Designing a nanobody against a NIPSNAP domain

How does a protein take hold of a surface that offers exposed backbone, small hydroxyl groups, charges and aromatic rings side by side? Polar groups give up water when they are buried and need new partners, while nonpolar groups need a close fit. That is the problem posed by a loop and adjoining strand of our target, a NIPSNAP domain-containing protein from a marine sediment metagenome.

Target sequence: MVVYMLTVWYPFNKAQEVTNIVSKYTTFPDFITKWRVFGTAAGKKGVKSYNLIYVQDDKTAEATAYIVRLQQEFTDAVDGYTYKVEILLSMSDMQKAQAVKL

Starting nanobody (VHH): QVQLQESGGGLVQPGGSLRLSCAASGDLSYIISMGWYRQAPGHQRELVAVKRSDGSTSYTESVKGRFTISRDNARKMVYLQMNSLKPEDTAVYYCNALELRIYPDSVEWSNYWGQGTQVTVSS

Predicted structure:
């Protein structure tokens, strides 16, 4: 299981435009098993959301392409929308990395 | 958690009909939609039909007027009635359920899929 952090920012007055795009989607691809969203008011910057996206281990290429392509739709349609994508390491991943010889 | 099992696929002649069934088990209290998706070899999985908890439905354009989604909540069943079948309807058909949980601090979508049932329309 690979977890992505997608961080999103958009102005408060763009929330309906974001919702309109989200409402077009009936599900997400089978290589994404769970999508958990935390939202906050980021003060003068508007809405900030943290998105934990749970992906099948052997599907990171497909998941990255899907996430970035979907974010491009929001960026194109919603002025002031920005995002950052990060792959999160689990404690197990960090232990495996420490075992790798350089 | 939710488990889904499809049935009712098979071989049919063009113009024929099939009825797909999806048996759901587990806790369906938080399921906001159930639907059917299909995947032909070399293609991405695509929406066929979805029925939402508010009773609304959506269909991909190529199946409108030919396919009907229905749901029997008492039996935990979702059906896809497929009429006027065409060779281009040939695919593996998957049942899907989308779960939405609202927590005080977050919103969580979970995706459940069946194993699929093959539909083949002879060319």
């Amino acid at each position: 299981m690979v977890v992505y952090m997608l961080t999103v920012w958009y102005p408060f007055n763009k929330a309906q435009e974001v919702t309109n795009i989200v409402s077009k989607y009936t599900t997400f691809p089978d290589f994404i098993t769970k999508w958990r969203v935390f939202g906050t008011a980021a003060g003068k910057k508007g809405v900030k959301s943290y998105n934990l996206i749970y992906v099948q281990d052997d599907k990171t290429a497909e998941a990255t392409a899907y996430i970035v392509r979907l974010q491009q739709e929001f960026t194109d349609a919603v002025d002031g929308y920005t995002y950052k994508v990060e792959i999160l390491l689990s404690m197990s991943d960090m232990q495996k990395a420490q075992a790798v010889k350089l | 958690q939710v488990q889904l099992q499809e049935s009712g696929g098979g071989l049919v002649q063009p113009g024929g009909s099939l009825r797909l069934s999806c048996a759901a088990s587990g806790d369906l209290s938080y399921i906001i939609s159930m639907g059917w998706y299909r995947q032909a070899p070399g293609h991405q999985r695509e929406l066929v039909a979805v029925k939402r908890s508010d009773g609304s439905t959506s269909y991909t354009e190529s199946v409108k007027g030919r396919f009907t989604i229905s749901r029997d909540n008492a039996r935990k069943m979702v059906y896809l009635q497929m009429n006027s079948l065409k060779p281009e309807d040939t695919a593996v058909y998957y049942c899907n359920a989308l779960e939405l949980r609202i927590y005080p601090d977050s919103v969580e979508w979970s995706n459940y899929w069946g194993q699929g049932t093959q539909v083949t329309v002879s060319s």

Residues are numbered sequentially along each chain, not by an antibody scheme. All structures and outcomes here are computed, and no affinity has been measured.

At the start, the binder's CDR3 runs along the target's strand from Thr33 to Phe38, pairing backbone with backbone. The target's loop from Thr26 to Asp30 meets the binder's framework, CDR2 and CDR3. Each mutant is made from the best design so far, called the parent, and compared with it.

What happens with Trp109Lys? The binder's Trp109, in CDR3, rests against the target's Phe28 and Val37, and its backbone hydrogen-bonds to that of Trp35.

Prediction: The mutant is a far poorer predicted binder, and the model cannot place it reliably on the target. A flexible, charged lysine is probably a bad substitute for a broad ring among nonpolar neighbours. The parent stays.

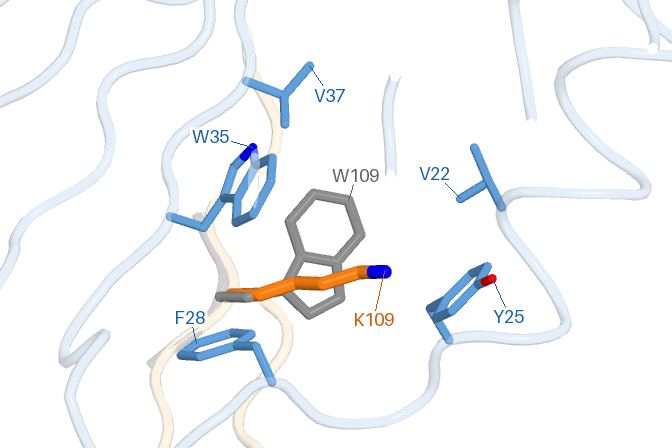
Trp109Lys, with the old side chain in gray, the new one in orange and target residues, including Phe28, Trp35 and Val37, in blue. In every panel, a dashed line is a polar contact in that particular model; the text goes by what most predictions agree on, which may be fewer bonds.

How does Leu98Phe fare? The binder's Leu98, in CDR3, only grazes the target's Thr26, Thr27 and Phe28.

Prediction: It comes out far behind, with no dependable bound structure. The space beside the target loop may be too tight for a rigid ring.

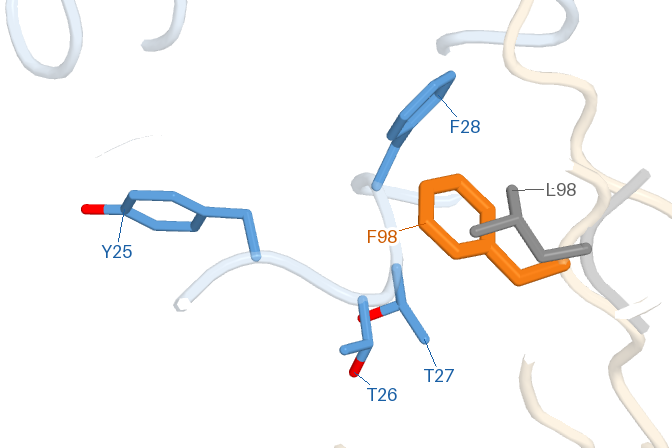
Leu98Phe near the target's Tyr25, Thr26, Thr27 and Phe28.

What about Leu98Thr, which puts a smaller, polar side chain by the same stretch of loop?

Prediction: This is also a far poorer predicted binder, and its position on the target is uncertain. Threonine may lack the nonpolar reach of leucine.

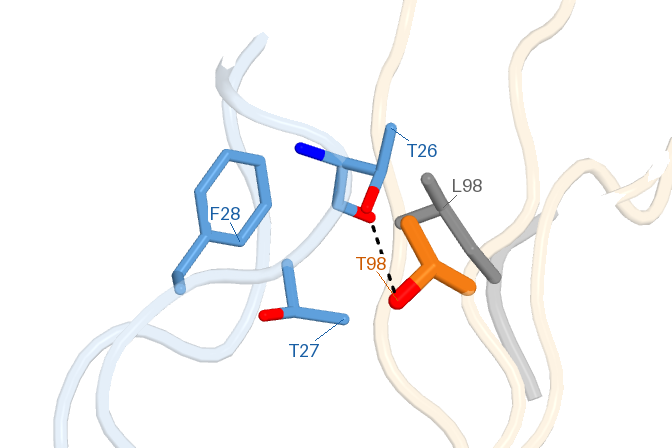
Leu98Thr with the target's Thr26, Thr27 and Phe28.

And Leu98Gly, which removes the side chain that brushes Thr26 to Phe28?

Prediction: Again the mutant falls far behind and finds no reliable placement. With larger, smaller and absent side chains all losing, leucine's particular shape seems to matter more than its light contacts suggest.

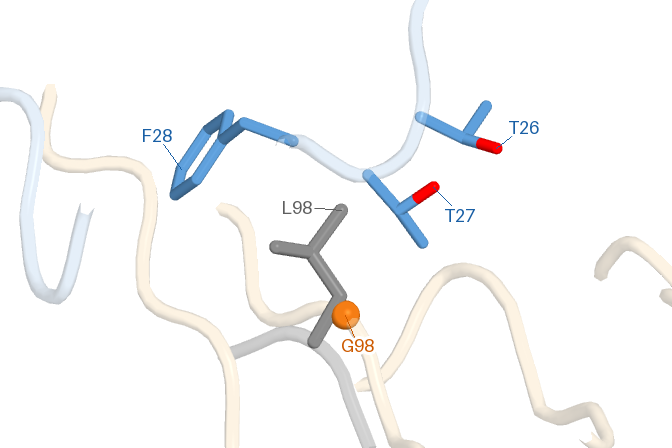
Leu98Gly beside the target's Thr26, Thr27 and Phe28.

What does Asn96Val do? The binder's Asn96, at the base of CDR3, makes only glancing contact with the target's Thr27.

Prediction: It is a far poorer predicted binder, with no trustworthy model of the complex. So faint a contact does not explain the loss, though the amide may help organize the base of the loop. The starting design remains the parent.

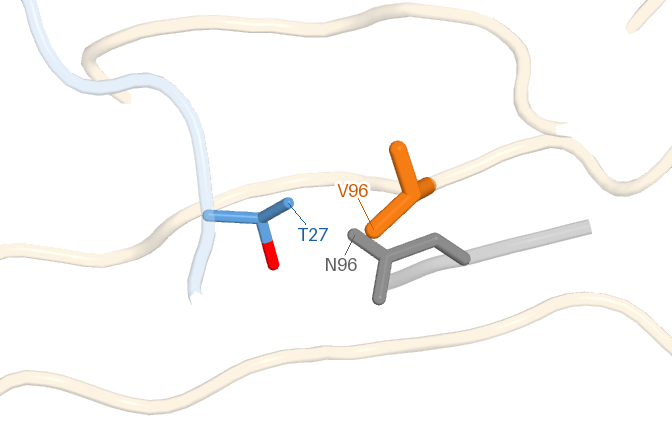
Asn96Val near the target's Thr27.

How does Ser106Glu compare? The binder's Ser106, in CDR3, hydrogen-bonds to the target's Arg36 and lies against both Arg36 and Phe38.

Prediction: The mutant comes out behind. Glutamate keeps both neighbours and forms a salt bridge with Arg36, yet it is not adopted. Perhaps the cost of stripping water from a charge beside the Phe38 ring outweighs the pairing, especially as the binder's Asp105 and Glu108 already engage that arginine in the parent.

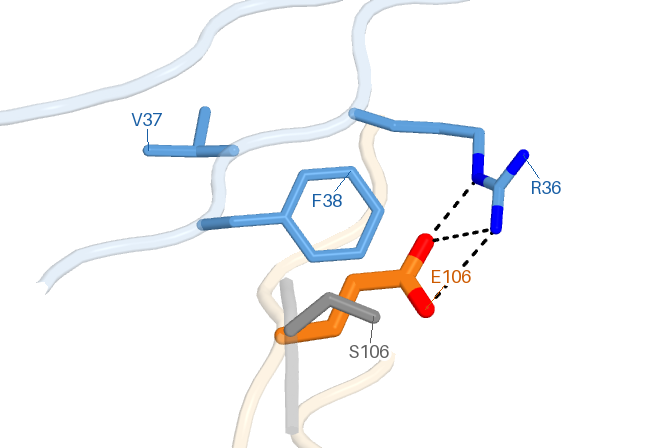
Ser106Glu with the target's Arg36, Val37 and Phe38.

What follows from Ser110Asn? The binder's Ser110, in CDR3, just brushes the target's Thr33 and Lys34.

Prediction: This is a better predicted binder and becomes the parent. Asparagine lies against Lys34 and hydrogen-bonds to it, plausibly because the amide reaches farther than a hydroxyl.

The wider interface shifts too. The binder's Ser33 and Arg52 gain hydrogen bonds to the target's Thr26, and its Val50 meets Thr27. Hydrogen bonds are lost from the binder's Tyr37 to Thr26, Ser106 to Arg36, and Asn111 to Thr27. The benefit may therefore come partly from this resettling.

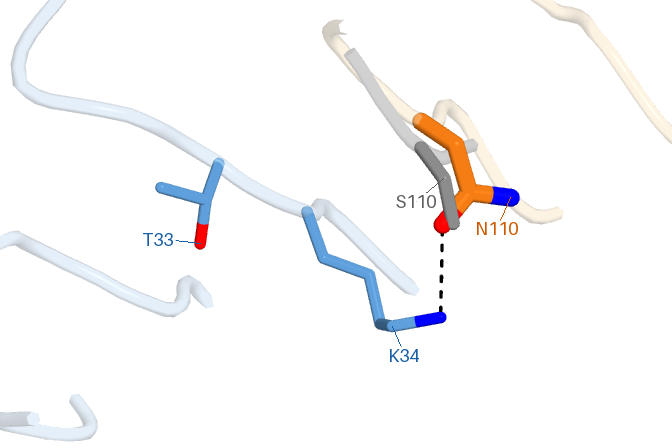
Ser110Asn beside the target's Thr33 and Lys34.

What is the effect of Arg52Ile? In this parent the binder's Arg52, in CDR2, leans on the target's Thr26 and hydrogen-bonds to it.

Prediction: The mutant lands far behind, and the model no longer settles on a complex. Isoleucine is shorter and its side chain cannot donate a hydrogen bond, which probably leaves Thr26 less well supported.

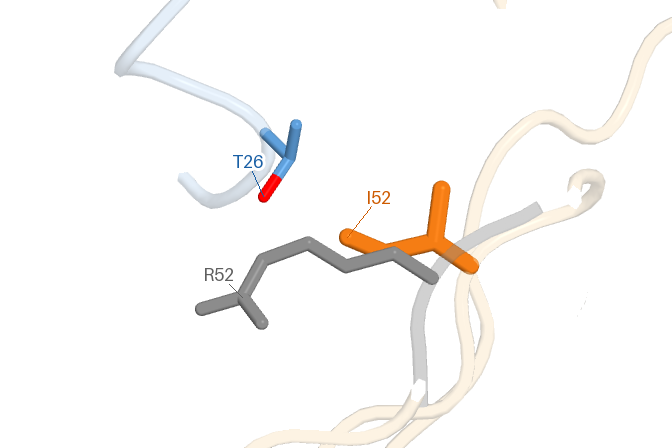
Arg52Ile with the target's Thr26.

Where does Asp105Ile leave us? The binder's Asp105, in CDR3, now makes only passing contact with the target's Val37 and Phe38.

Prediction: It gives a far poorer predicted binder. Isoleucine skims those residues and Gly39, while the binder's Asn111 loses its packing against Phe28. The local contacts explain little, but a branched, nonpolar residue may suit this exposed part of CDR3 badly. We keep the Ser110Asn parent.

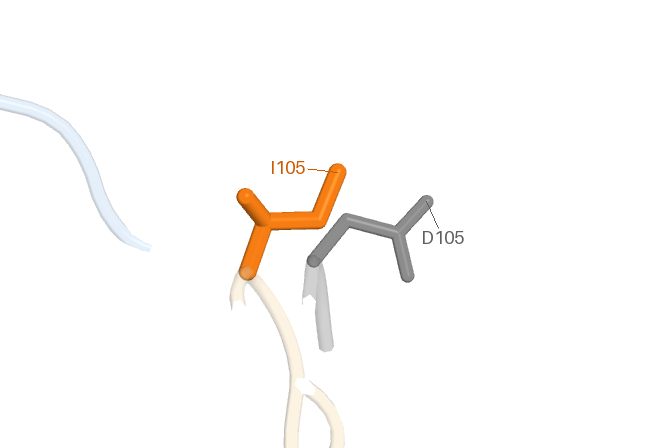
Asp105Ile, with no target residue close enough to be drawn.

What does Ser106Met bring? In the current parent, the binder's Ser106 sits against the target's Phe38.

Prediction: The mutant comes out ahead and is carried forward. Methionine lies against Arg36 as well as Phe38, although the binder's Trp109 loses its packing with Val37, and Asn110 its packing with Lys34. Glutamate reached the same neighbours on the earlier parent and lost, so length alone is an unlikely explanation. An uncharged chain probably better suits the ring and the hydrocarbon stem of the arginine.

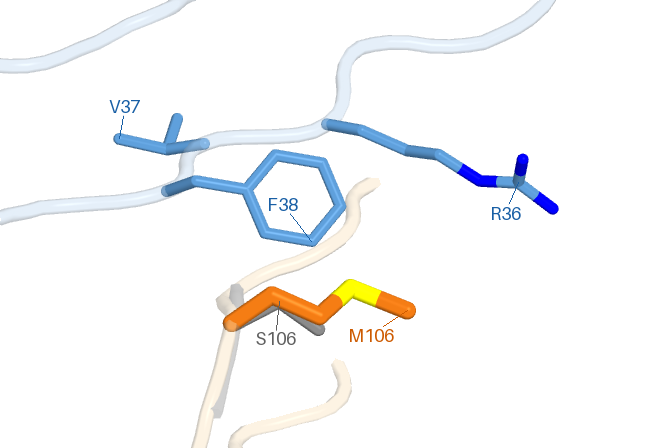
Ser106Met with the target's Arg36, Val37 and Phe38.

How does Asp105Glu perform? The binder's aspartate here only grazes the target's Phe38.

Prediction: The two designs come out about level, so the parent is retained. Glutamate grazes Phe38 too, and it seems to keep the same polar character without finding a new partner.

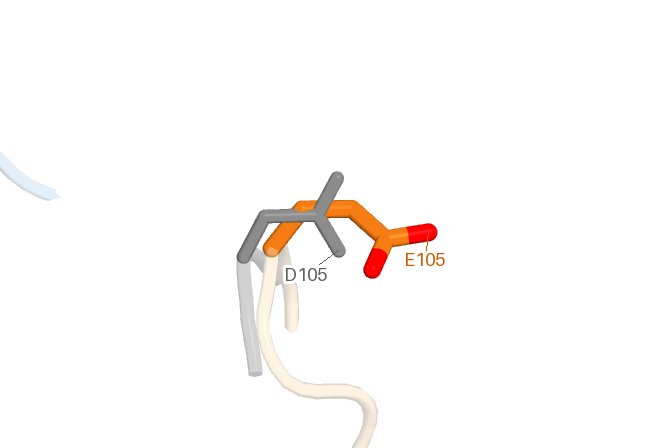
Asp105Glu, shown without target residues because none is near enough.

What should we expect from Leu100Lys? The binder's Leu100, in CDR3, has no persistent contact with the target.

Prediction: The mutant is a better predicted binder and takes over as parent. Lysine has no persistent contact either, but the binder's Trp109 regains its packing against the target's Val37. No direct interaction explains the gain. A side chain more at home in water may favor a useful shape of CDR3.

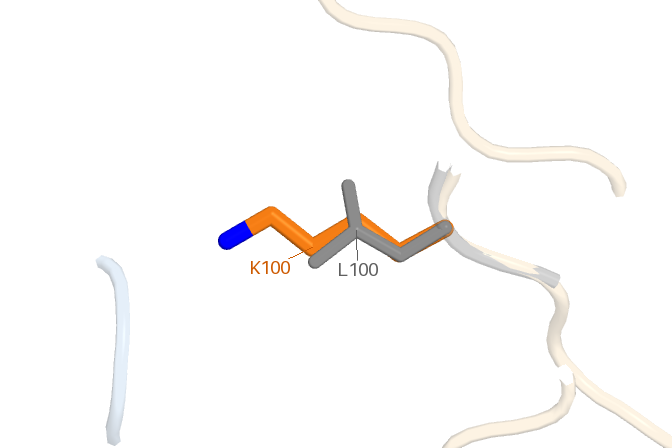
Leu100Lys, with no target residue within drawing range.

How does Leu98Thr behave in this parent, which carries Leu100Lys/Ser106Met/Ser110Asn? The binder's Leu98 now sits snugly against the target's Thr26, Thr27 and Phe28.

Prediction: It comes out far behind, as before. This time threonine hydrogen-bonds to the backbone of Thr26 and touches Thr26 and Thr27, but no longer packs against Phe28. The binder's Tyr37 gains a hydrogen bond to Thr27 and its Asn111 one to the Phe28 backbone, while Val50 loses Thr27. The added hydrogen bonds apparently cannot replace leucine's nonpolar fit.

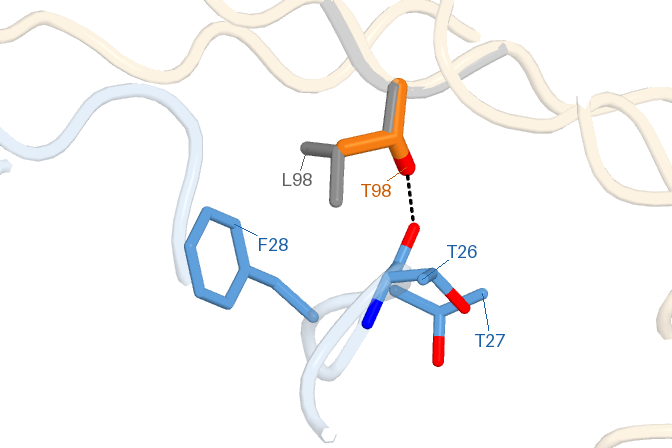
Leu98Thr alongside the target's Thr26, Thr27 and Phe28.

What comes of Ser33Gly? The binder's Ser33, in CDR1, rests on the target's Thr26 and hydrogen-bonds to its backbone.

Prediction: This is a poorer predicted binder, and serine stays. Glycine hardly reaches Thr26, though the binder's Ile32 now packs there. Losing the hydrogen bond is the likely cost, perhaps along with a looser backbone.

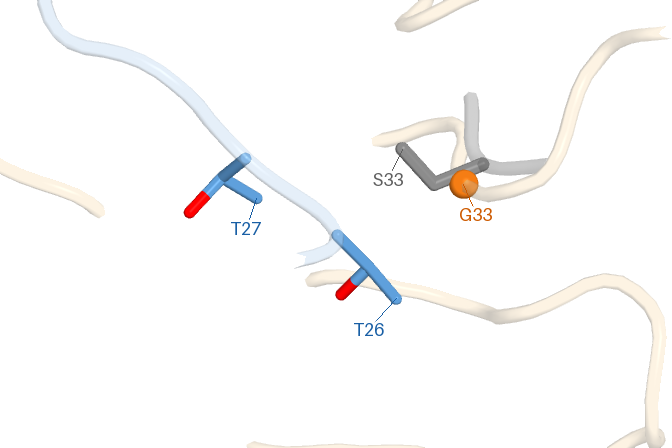
Ser33Gly near the target's Thr26 and Thr27.

What does Asp105Glu do with Lys100 in place? The binder's Asp105 lightly brushes the target's Val37 and Phe38.

Prediction: The mutant again roughly matches its parent and is not adopted. Glutamate brushes only Phe38, and the extra length appears to matter little.

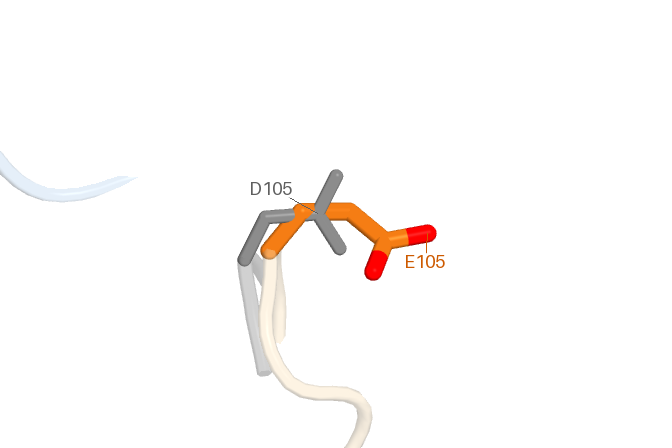
Asp105Glu in the Lys100 parent, with no target residue close enough to show.

How does Trp109Tyr fare? The binder's Trp109 now nestles among the target's Val22, Phe28, Trp35 and Val37, and its backbone pairs with that of Trp35.

Prediction: Predicted binding is about unchanged, and the parent keeps its tryptophan. Tyrosine gives up Val22 and Val37 but holds Phe28, Trp35 and the backbone pairing. Set beside the lysine result, this suggests that an aromatic ring matters more than its exact size.

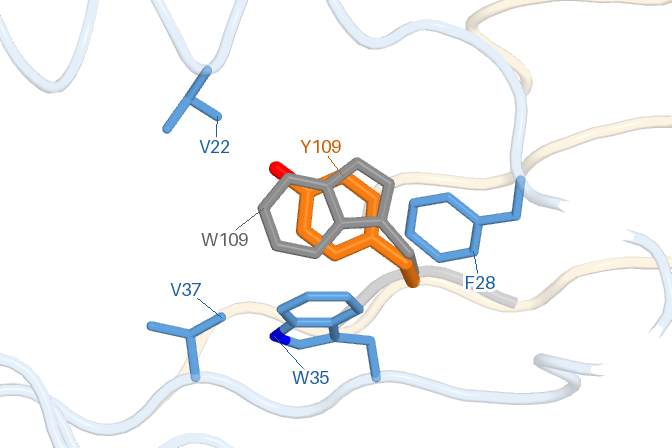
Trp109Tyr among the target's Val22, Phe28, Trp35 and Val37.

What about Asp105Asn, which removes the charge from the binder residue skimming the target's Val37 and Phe38?

Prediction: It runs about even with the parent, which stays. Asparagine makes the same faint contacts. Since aspartate, glutamate and asparagine all serve and isoleucine does not, this position probably needs polarity more than negative charge.

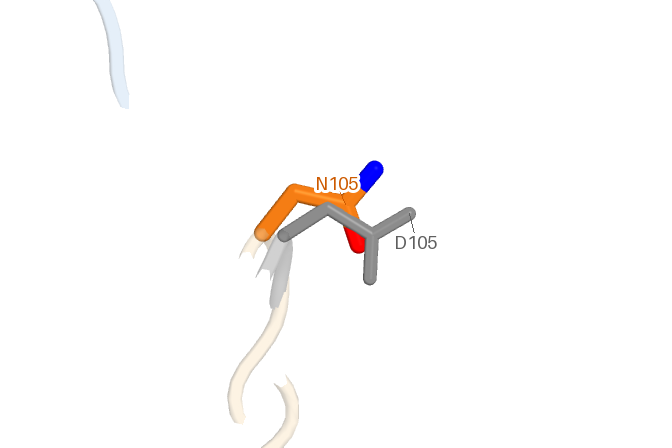
Asp105Asn, with no target residue near enough to appear.

The best design overall is Leu100Lys/Ser106Met/Ser110Asn. It is a far better predicted binder than the starting nanobody, and its interface is modelled with confidence.

Final sequence: QVQLQESGGGLVQPGGSLRLSCAASGDLSYIISMGWYRQAPGHQRELVAVKRSDGSTSYTESVKGRFTISRDNARKMVYLQMNSLKPEDTAVYYCNALEKRIYPDMVEWNNYWGQGTQVTVSS

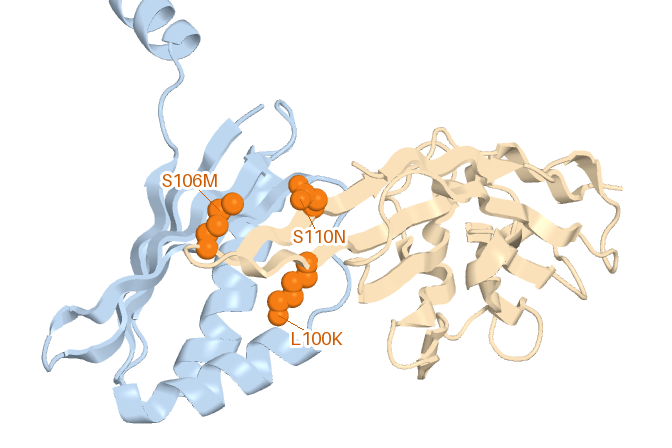
The whole final complex, with the target in pale blue, the binder in pale orange and the side chains that differ from the start as orange spheres.

So what does this target want from a binder? The predictions favor a CDR3 that pairs with the target's strand, the binder's Val107, Trp109 and Asn111 bonding backbone to backbone with the target's Val37, Trp35 and Thr33. Along that stretch they favor tryptophan or tyrosine at binder position 109 against Phe28 and Trp35, methionine at 106 across Arg36 and Phe38, and asparagine at 110 to reach Lys34. The modelled interface also has salt bridges from the binder's Glu108 to Lys34 and Arg36, and from its Arg45 to Asp30, though neither binder residue is tested by mutation.

At the target's loop, the predictions favor leucine at binder position 98 against Thr26 to Phe28, with the binder's Ser33 and Arg52 hydrogen-bonding to Thr26. At the margins they favor keeping Asn96, a polar residue at 105, and lysine over leucine at 100.

They disfavor lysine at 109, glutamate at 106, glycine at 33, the branched nonpolar replacements tried at 52, 96 and 105, and phenylalanine, threonine or glycine at 98. In these models, a new salt bridge or hydrogen bond does not guarantee a gain, and even a residue that hardly meets the target can be costly to change.